# Substitutions in an antibody Fv modelled against a Staphylococcus phosphotransferase family protein

Target, a Staphylococcus phosphotransferase family protein (possibly a single domain): IETGEVVTAQHWKNGRELSFKEMHQKRVAQLLKKIHNSKTLLNMLKRMEMEPITPTIMLRKINASLSREVLTHHVVRKALTYLEEHLPILDSRFFTVVHGDVNHNNWLLSDRDELYLVDWEGAMIADPAIDIGMLLSNYVPEQQWSEWLNIYGANDTIELQKRMKWYTVIQSIGMVQWYEEQKRYKDMNTWLKFLNEVMTNNAFI

Starting Fv: VH: QVQLKESGPGLVAPSQSLSITCTVSGFSLTKYIVNWIRQPPGKGLEWLGMILKNGETFYNSALKSRLSITKDNSKSQVFLKMNSLQTDDTARYYCARERGNYEESGILDYWGQGTLVTVSA VL: DIQMTQTTSSLSASLGDRVTISCRASHDIFDNVNWYQQKPDGTLKLLIYYASKLQSGVPSRFSGSGSGTDYSLTISNLEQEDVATYFCQQFFKVPFTFGGGTKLEIK

Modelled complex:
């Protein structure tokens, strides 16, 4: 029920991270649903005067941050054009608390077998499809997405899958940029390959 | 009807600058990317650079210090400038349209006929 | 830079033949390859894009295949008008690069 932000380092000395394979568990979807529906967390972010992060804002930020080296790659330029042409137009009144980094390393089991989500540095008021898309694309086989979404409390619609794809594409560009800055070119190429597959295979619809 | 046509000086002396104009019709430079390619006599194709829809440019790194690509969207013209010409810059120079939408970008679908530039003392 | 290699610089074949022209990239280019035809007068025409997709208005006797680093252009039922030089070109990363070309002649 509670966020990882209230759990101190002392509480976790006897706990562990979730494994890659544990991420498709029902309790992961249930906790993510609770977080996205939390009015307490939403009001906390609003009291911090946090503005909603729209797809338009995300696109503007990525365009401003990309290096020329990353832009030498055709698939990156193709993906940017895709993001412009398929920009989601959303009513920010439906935005929720979004964690922004739902990788398995941020999901902790306590020594009392309670599941927590930690590392809230990237938290935002935004479209919950950001977290959902990140989790499904990385951890859940595509054939199981409808079942997972039903547990989460959402319908597996074409509209939702298009939004998840859009966020996956912009995040992948961010990862290409990140690894280029770190001069980790093998990892950068892995993300370029993934981005090329997403942009040519229509895996999300 | 999509067309591109190069217009250049024909003969240029070494150390001089080259200017070639690509005049396009049947499409808008605000929606398409234009690439420049050259072919020395009896040799293969060498990509020189491109100008994006928003005016940003990429150049062949071997030639970057000598190249400038600009455009005038209202005149439907793209300009190639190359400084410090040498005899090995003798080539047929082409402009080509790259498709601008995300599904077909990277593809040079229409080419000009090319204009021969000879660099000779 | 990504190098594109067409090891066959010249090819002779008879009318009606099937010919295959090969192209190899120095790196995986994830099907980011196009094929162009250059007629003897110097004019260039796109034939195949994204490794295997046929450009509108190009005869179906042209086809493209391959993946990874190895790609090919196939011309079935060779016709006199197919006398030309054929180039592959990668567009995965700038600078875009071309293969050296394969000149096709009819015996």
């Amino acid at each position: 029920i509670e966020t990882g932000e209230v759990v101190t380092a002392q509480h976790w000395k006897n706990g562990r991270e979730l494994s890659f394979k544990e991420m498709h568990q029902k309790r992961v979807a249930q906790l993510l649903k609770k977080i996205h529906n939390s009015k307490t967390l939403l009001n906390m972010l609003k009291r911090m005067e946090m503005e909603p992060i729209t797809p338009t804002i995300m696109l503007r930020k990525i365009n401003a941050s990309l290096s020329r080296e990353v832009l030498t790659h055709h698939v990156v330029r193709k993906a940017l054009t895709y993001l412009e042409e398929h920009l989601p137009i959303l009513d920010s009144r439906f935005f929720t608390v979004v964690h922004g980094d739902v990788n398995h390393n941020n999901w902790l089991l306590s020594d009392r077998d309670e599941l927590y989500l930690v590392d809230w540095e990237g938290a935002m008021i935004a479209d919950p499809a950001i977290d959902i898309g990140m989790l499904l694309s990385n951890y859940v086989p595509e054939q199981q997405w409808s079942e997972w979404l039903n547990i989460y409390g959402a319908n597996d619609t074409i509209e939702l899958q298009k939004r998840m794809k859009w966020y996956t594409v912009i995040q992948s560009i961010g990862m290409v940029q990140w690894y280029e800055e770190q001069k980790r070119y093998k990892d950068m190429n892995t993300w370029l390959k993934f981005l090329n597959e997403v942009m040519t295979n229509n895996a999300f619809i | 009807q999509v067309q591109l046509k190069e217009s250049g000086p024909g003969l240029v002396a070494p150390s001089q600058s080259l200017s070639i104009t690509c005049t396009v019709s049947g499409f808008s430079l605000t929606k398409y990317i234009v690439n420049w390619i050259r072919q020395p006599p009896g040799k293969g194709l060498e990509w020189l650079g491109m100008i994006l829809k928003n005016g940003e440019t990429f150049y062949n790194s071997a030639l970057k210090s000598r190249l400038s690509i600009t455009k005038d969207n209202s005149k439907s013209q793209v300009f190639l400038k190359m400084n410090s010409l040498q005899t090995d810059d003798t080539a047929r120079y082409y402009c080509a349209r790259e498709r601008g939408n995300y599904e077909e970008s990277g593809i040079l679908d229409y080419w000009g006929q090319g204009t021969l530039v000879t660099v000779s003392a | 830079d990504i190098q594109m290699t067409q090891t066959t610089s010249s090819l002779s074949a008879s009318l009606g033949d099937r010919v295959t022209i090969s192209c190899r990239a120095s790196h995986d280019i994830f099907d980011n390859v196009n094929w162009y035809q250059q007629k003897p007068d110097g004019t260039l025409k796109l034939l195949i894009y994204y490794a295997s997709k046929l450009q509108s208005g190009v005869p179906s006797r042209f086809s493209g295949s391959g993946s990874g680093t190895d790609y090919s252009l196939t011309i079935s039922n060779l016709e006199q008008e197919d006398v030309a030089t054929y180039f592959c070109q990668q567009f995965f990363k700038v600078p875009f690069t071309f293969g050296g070309g394969t000149k096709l002649e009819i015996k």

The site was largely helical, comprising target residues from Arg68 to His86, including the loop residue His73, together with Leu192, Lys193, Asn196 and Met199. Binder residues are marked VH or VL and numbered sequentially along each chain, without an antibody numbering scheme. All structures and binding effects were predicted by computation, and none was measured. Each variant was made from, and compared with, the running best, initially the starting Fv.

## CDR-H3

In VH E103Y, tyrosine replaced a glutamate that only grazed target Lys78. Predicted affinity fell sharply, and the substitution was discarded. The variant could not be placed on the target with confidence, so its contacts offered no explanation. Losing a negative charge near the lysine and adding a bulky ring were both possible causes.

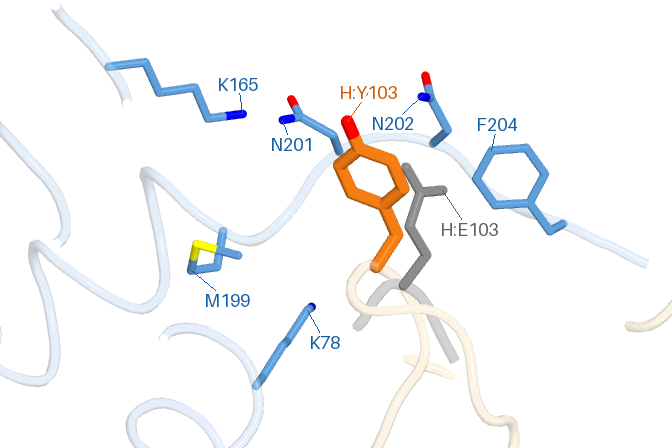
VH E103Y with target Lys78, Lys165, Met199, Asn201, Asn202 and Phe204, showing the old side chain in gray, the new one in orange and target residues in blue. Here and below, any dashes link polar atoms that lie close in one sampled model; the text goes by what most predictions agree on, which may be fewer bonds.

VH L108I changed a leucine that had no persistent contact with the target. The substitution was predicted to strengthen binding, and this variant became the running best. Ile108 made no persistent contact either. Isoleucine branches closer to the backbone than leucine and may have helped to support the CDR-H3 conformation, although the contacts could not establish this.

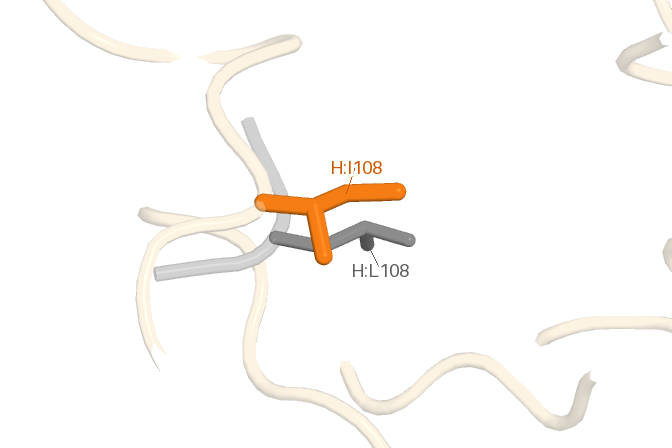
VH L108I, with no target residue near enough to be drawn.

## CDR-L3 near target His74 and Leu192

VL F92W enlarged an aromatic residue that packed against target His73 and Leu192 and formed a backbone-to-backbone hydrogen bond with His74. Predicted affinity increased, and the substitution joined VH L108I in the running best. Trp92 kept the backbone bond and the Leu192 contact, and lay against Val75 and Asn196 in place of His73. The larger indole probably filled the space between these two segments of the target more completely. The gain came even though VL Phe30 and VL Asn32 lost their hydrogen bonds to target Asn196 and VH Phe58 lost its packing against target Thr72.

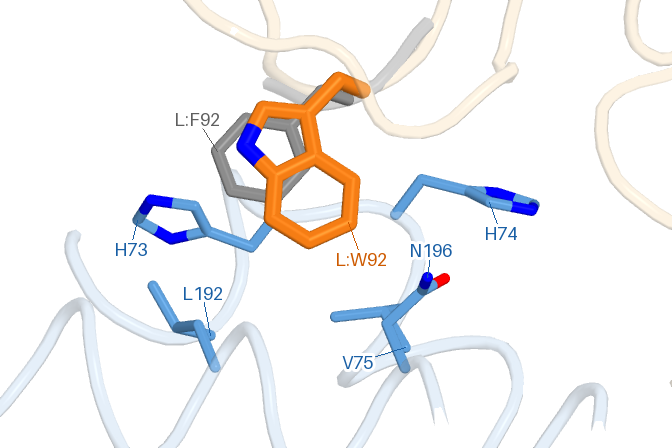
VL F92W among target His73, His74, Val75, Leu192 and Asn196.

## CDR-H3 and CDR-L1

VH Y102K put lysine in place of a tyrosine that lay across target Lys78, Thr81, Tyr82, His86 and Met199. This was predicted to weaken binding, and the tyrosine was retained. VH Lys102 packed against and hydrogen-bonded to target His86, and made a backbone hydrogen bond to Lys78, while VH Phe58 regained target Thr72. The rest of the tyrosine's packing disappeared, suggesting that polar links from a narrow, flexible chain were a poor exchange for a broad ring.

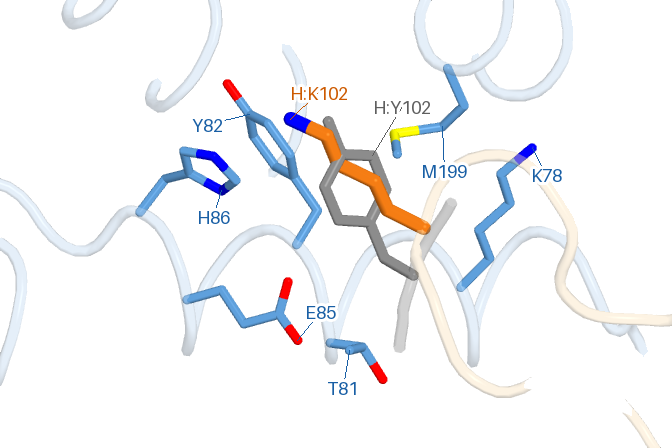
VH Y102K beside target Lys78, Thr81, Tyr82, Glu85, His86 and Met199.

VL F30L exchanged the CDR-L1 ring resting on target Lys193 for an aliphatic side chain. Predicted affinity was essentially unchanged, so the running best stood. Leu30 packed against both Lys193 and Asn196, indicating that a smaller hydrophobic group could probably serve here. Backbone hydrogen bonds also appeared from VH Tyr102 to target Lys78 and Glu85, and from VH Glu103 to Lys78, without a net benefit.

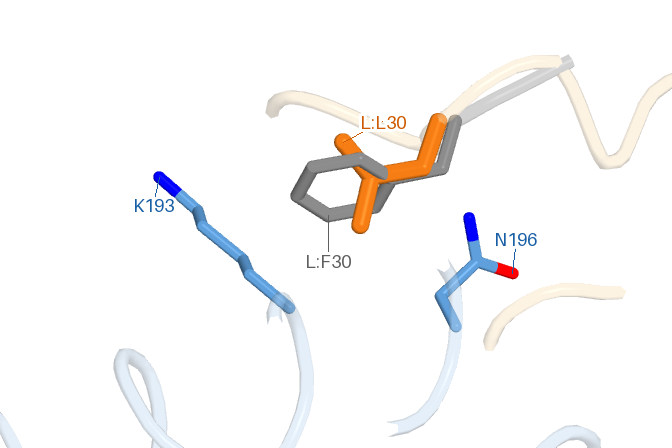
VL F30L next to target Lys193 and Asn196.

VH S105Y introduced a large ring at a serine that made a backbone hydrogen bond to target His74. Predicted affinity decreased, and serine was kept. Tyr105 packed against target His74, Arg77, Lys78 and Thr81, but the hydrogen bond was absent and VH Tyr102 no longer packed against Lys78. The added ring may have crowded the loop out of its preferred position, so that wider contact at one residue came at a cost to its neighbour.

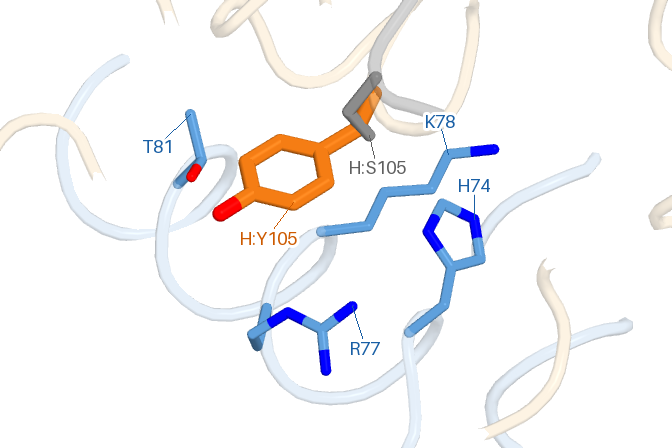
VH S105Y with target His74, Arg77, Lys78 and Thr81.

VH N101Q lengthened an amide side chain that sat at the fringe of target Thr81 and Glu85. No appreciable change in binding was predicted, and the variant was not adopted. Gln101 touched the same residues just as lightly, so the extra methylene apparently brought no useful partner within reach.

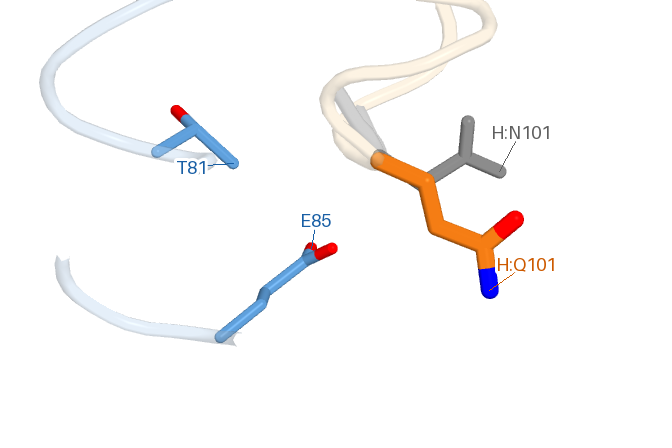
VH N101Q near target Thr81 and Glu85.

## CDR-H2 near target Arg77

VH M50F replaced a methionine in marginal contact with target Arg77. Predicted affinity held level, and Met50 remained in the running best. Phe50 packed against the arginine, whereas VH Phe58, which did so in the running best, lost that contact. VH Tyr102 also gained a backbone hydrogen bond to target Lys78. Aromatic rings pair well with the flat guanidinium group of arginine, but here one ring seemed merely to take over from another.

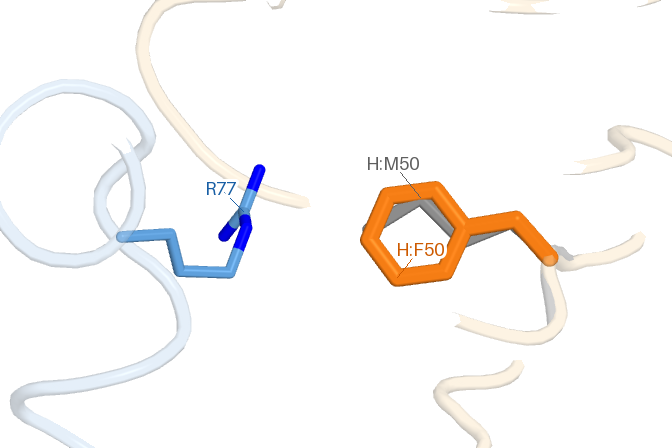
VH M50F alongside target Arg77.

## CDR-L3 and CDR-H3 along the stretch from target His74 to Glu85

VL F91S placed a small polar residue where phenylalanine had packed against target His74. A large loss of affinity was predicted, and the variant was set aside. Ser91 scarcely reached the histidine, and VH Tyr102 lost its packing against target Lys78. Removing the ring probably left a gap beside His74 that a hydroxyl could not fill.

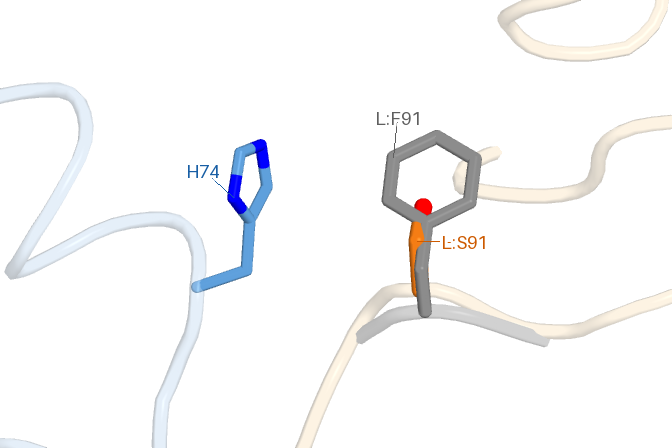
VL F91S facing target His74.

VH N101T substituted a β-branched residue for the asparagine that brushed target Thr81 and Glu85. Predicted binding was about the same, leaving the running best unaltered. Thr101 was similarly peripheral, and VH Tyr102 gained a backbone hydrogen bond to target Lys78. Together with the glutamine variant, this suggested that position 101 tolerated neutral polar residues of different shapes.

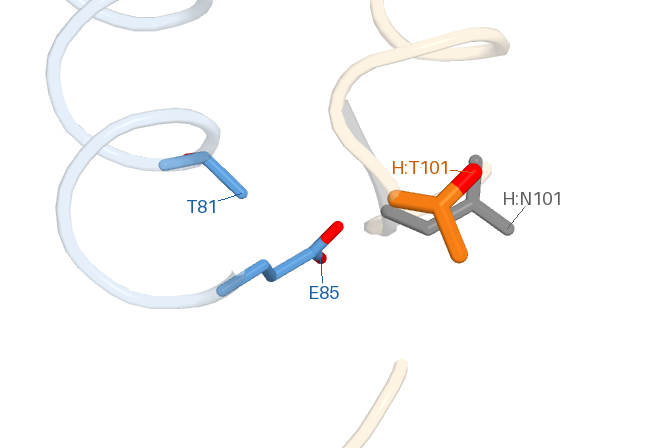
VH N101T close to target Thr81 and Glu85.

VH G100D added a charged side chain at a glycine that made only glancing contact with target Thr81. Predicted affinity fell, and glycine was preserved. Asp100 engaged Thr81 no better. VH Tyr102 lost its packing against target Lys78, and VH Phe58 exchanged target Arg77 for Thr72. These shifts were consistent with a loop that needed the small size or backbone freedom of glycine, though an unpaired charge might also have contributed.

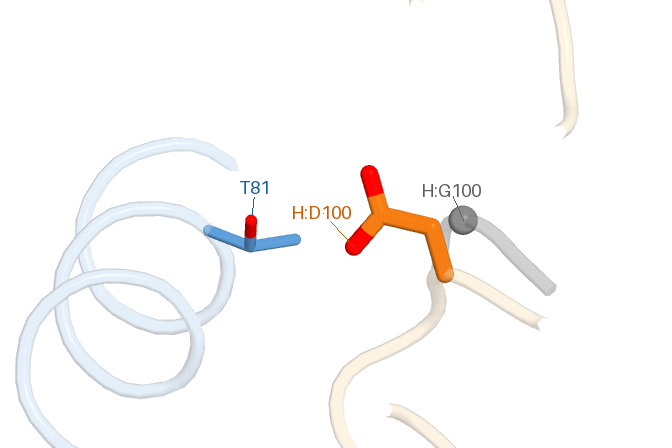
VH G100D adjacent to target Thr81.

In VL F91A, the ring lying against target His74 was cut back to a methyl group. The substitution was predicted to weaken binding greatly and was not carried forward. Ala91 hardly touched the histidine, and no other contact changes accompanied it. Because nonpolar alanine fared much as serine had, the missing ring was a likelier cause of both losses than the polarity of serine.

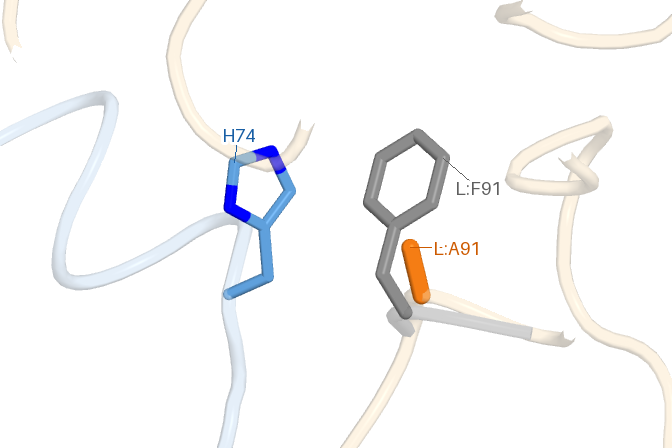
VL F91A opposite target His74.

## CDR-L2 near target Lys78

VL Y50N shortened a residue that, in the running best, hydrogen-bonded to target Lys78. The predicted effect on affinity was negligible, and the tyrosine stayed. Asn50 had no lasting contact with the target. The original bond therefore probably contributed little, as is common when a flexible lysine can interact with water instead.

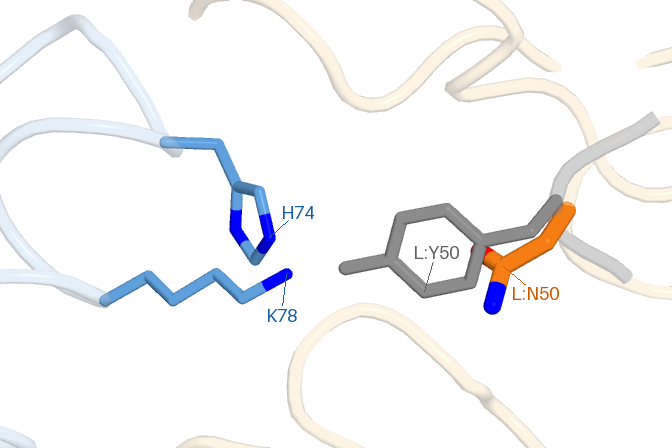
VL Y50N with target His74 and Lys78.

## The aromatic contacts of CDR-L3 and CDR-H3

VL F91L kept a sizeable hydrophobic residue at the position packing against target His74, but removed its aromatic character. Predicted affinity decreased, though less than with serine or alanine, and Phe91 was retained. Leu91 made only faint contact with the histidine. VL Phe96 now packed against His74, and VH Tyr102 gained a backbone hydrogen bond to target Glu85. The series suggested that hydrophobic bulk compensated in part, while a flat ring fitted the imidazole best.

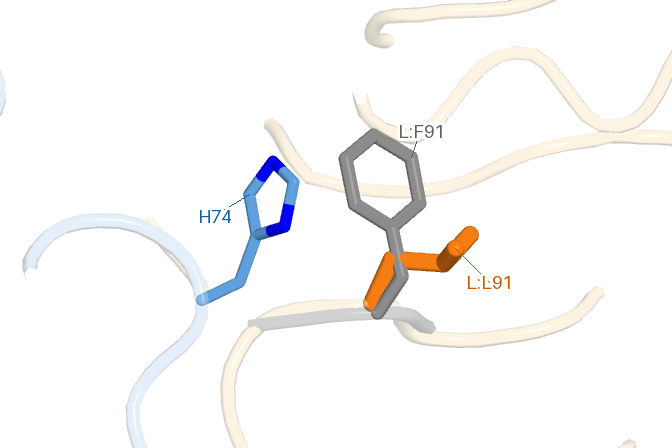
VL F91L beside target His74.

VH Y102Q put a neutral amide in place of the ring spanning target Lys78, Thr81, Tyr82, His86 and Met199. Weaker binding was predicted, and the running best was left as it was. Gln102 packed against all of these except His86 and added a backbone hydrogen bond to Glu85, while VH Phe58 regained target Thr72. Lysine had kept His86 and glutamine the remainder, yet both lowered predicted affinity. The advantage of tyrosine thus probably lay in covering the whole patch with a rigid surface.

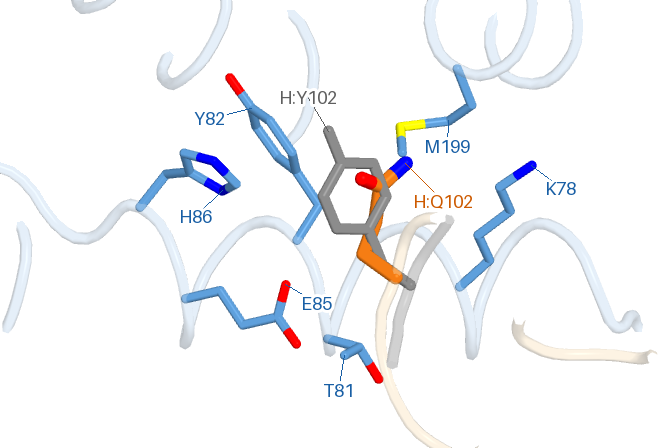
VH Y102Q among target Lys78, Thr81, Tyr82, Glu85, His86 and Met199.

## The resulting complex and the preferences of the site

The best design overall carried VH L108I and VL F92W. Its predicted affinity was far higher than that of the starting Fv, and its interface was modelled with confidence.

Final Fv: VH: QVQLKESGPGLVAPSQSLSITCTVSGFSLTKYIVNWIRQPPGKGLEWLGMILKNGETFYNSALKSRLSITKDNSKSQVFLKMNSLQTDDTARYYCARERGNYEESGIIDYWGQGTLVTVSA VL: DIQMTQTTSSLSASLGDRVTISCRASHDIFDNVNWYQQKPDGTLKLLIYYASKLQSGVPSRFSGSGSGTDYSLTISNLEQEDVATYFCQQFWKVPFTFGGGTKLEIK

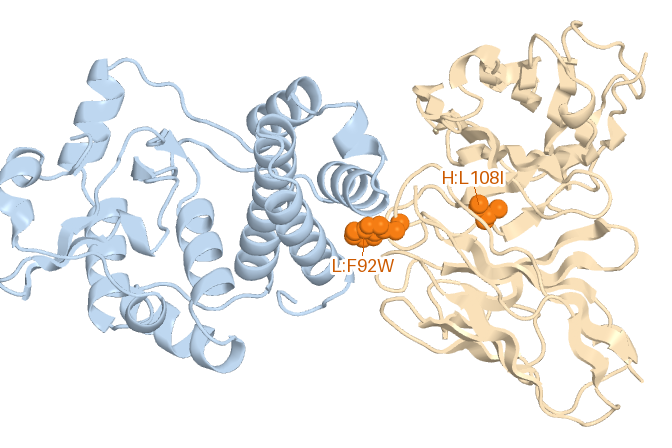
The whole final complex, with the target in pale blue, the binder in pale orange and side chains that differ from the start as orange spheres.

The predictions favored aromatic residues at the main packing positions: phenylalanine at VL 91 against target His74, tryptophan at VL 92 against target Val75, Leu192 and Asn196, and tyrosine at VH 102 across the patch from target Lys78 to His86 and Met199. In CDR-H3 they also favored Gly100, Glu103, Ser105 and Ile108 over the alternatives examined, although only Ser105 had a firm target contact.

Other contacts were present but untested by substitution. VH Thr57 made a backbone hydrogen bond to target Arg68, and VH Phe58 packed against Arg68, Leu71 and Arg77. VL Lys93 formed a salt bridge with target Glu69 and packed against Thr72 and His73, while the VL Val94 backbone bonded to that of Thr72.

VH 50, VH 101, VL 30 and VL 50 accepted the replacements tried without predicted benefit. The predictions argued against removing the rings at VL 91 and VH 102, placing aspartate at VH 100, or introducing tyrosine at VH 103 or VH 105. Added contacts alone were an unreliable guide, and the favored designs preserved both the aromatic packing and the small residues of CDR-H3.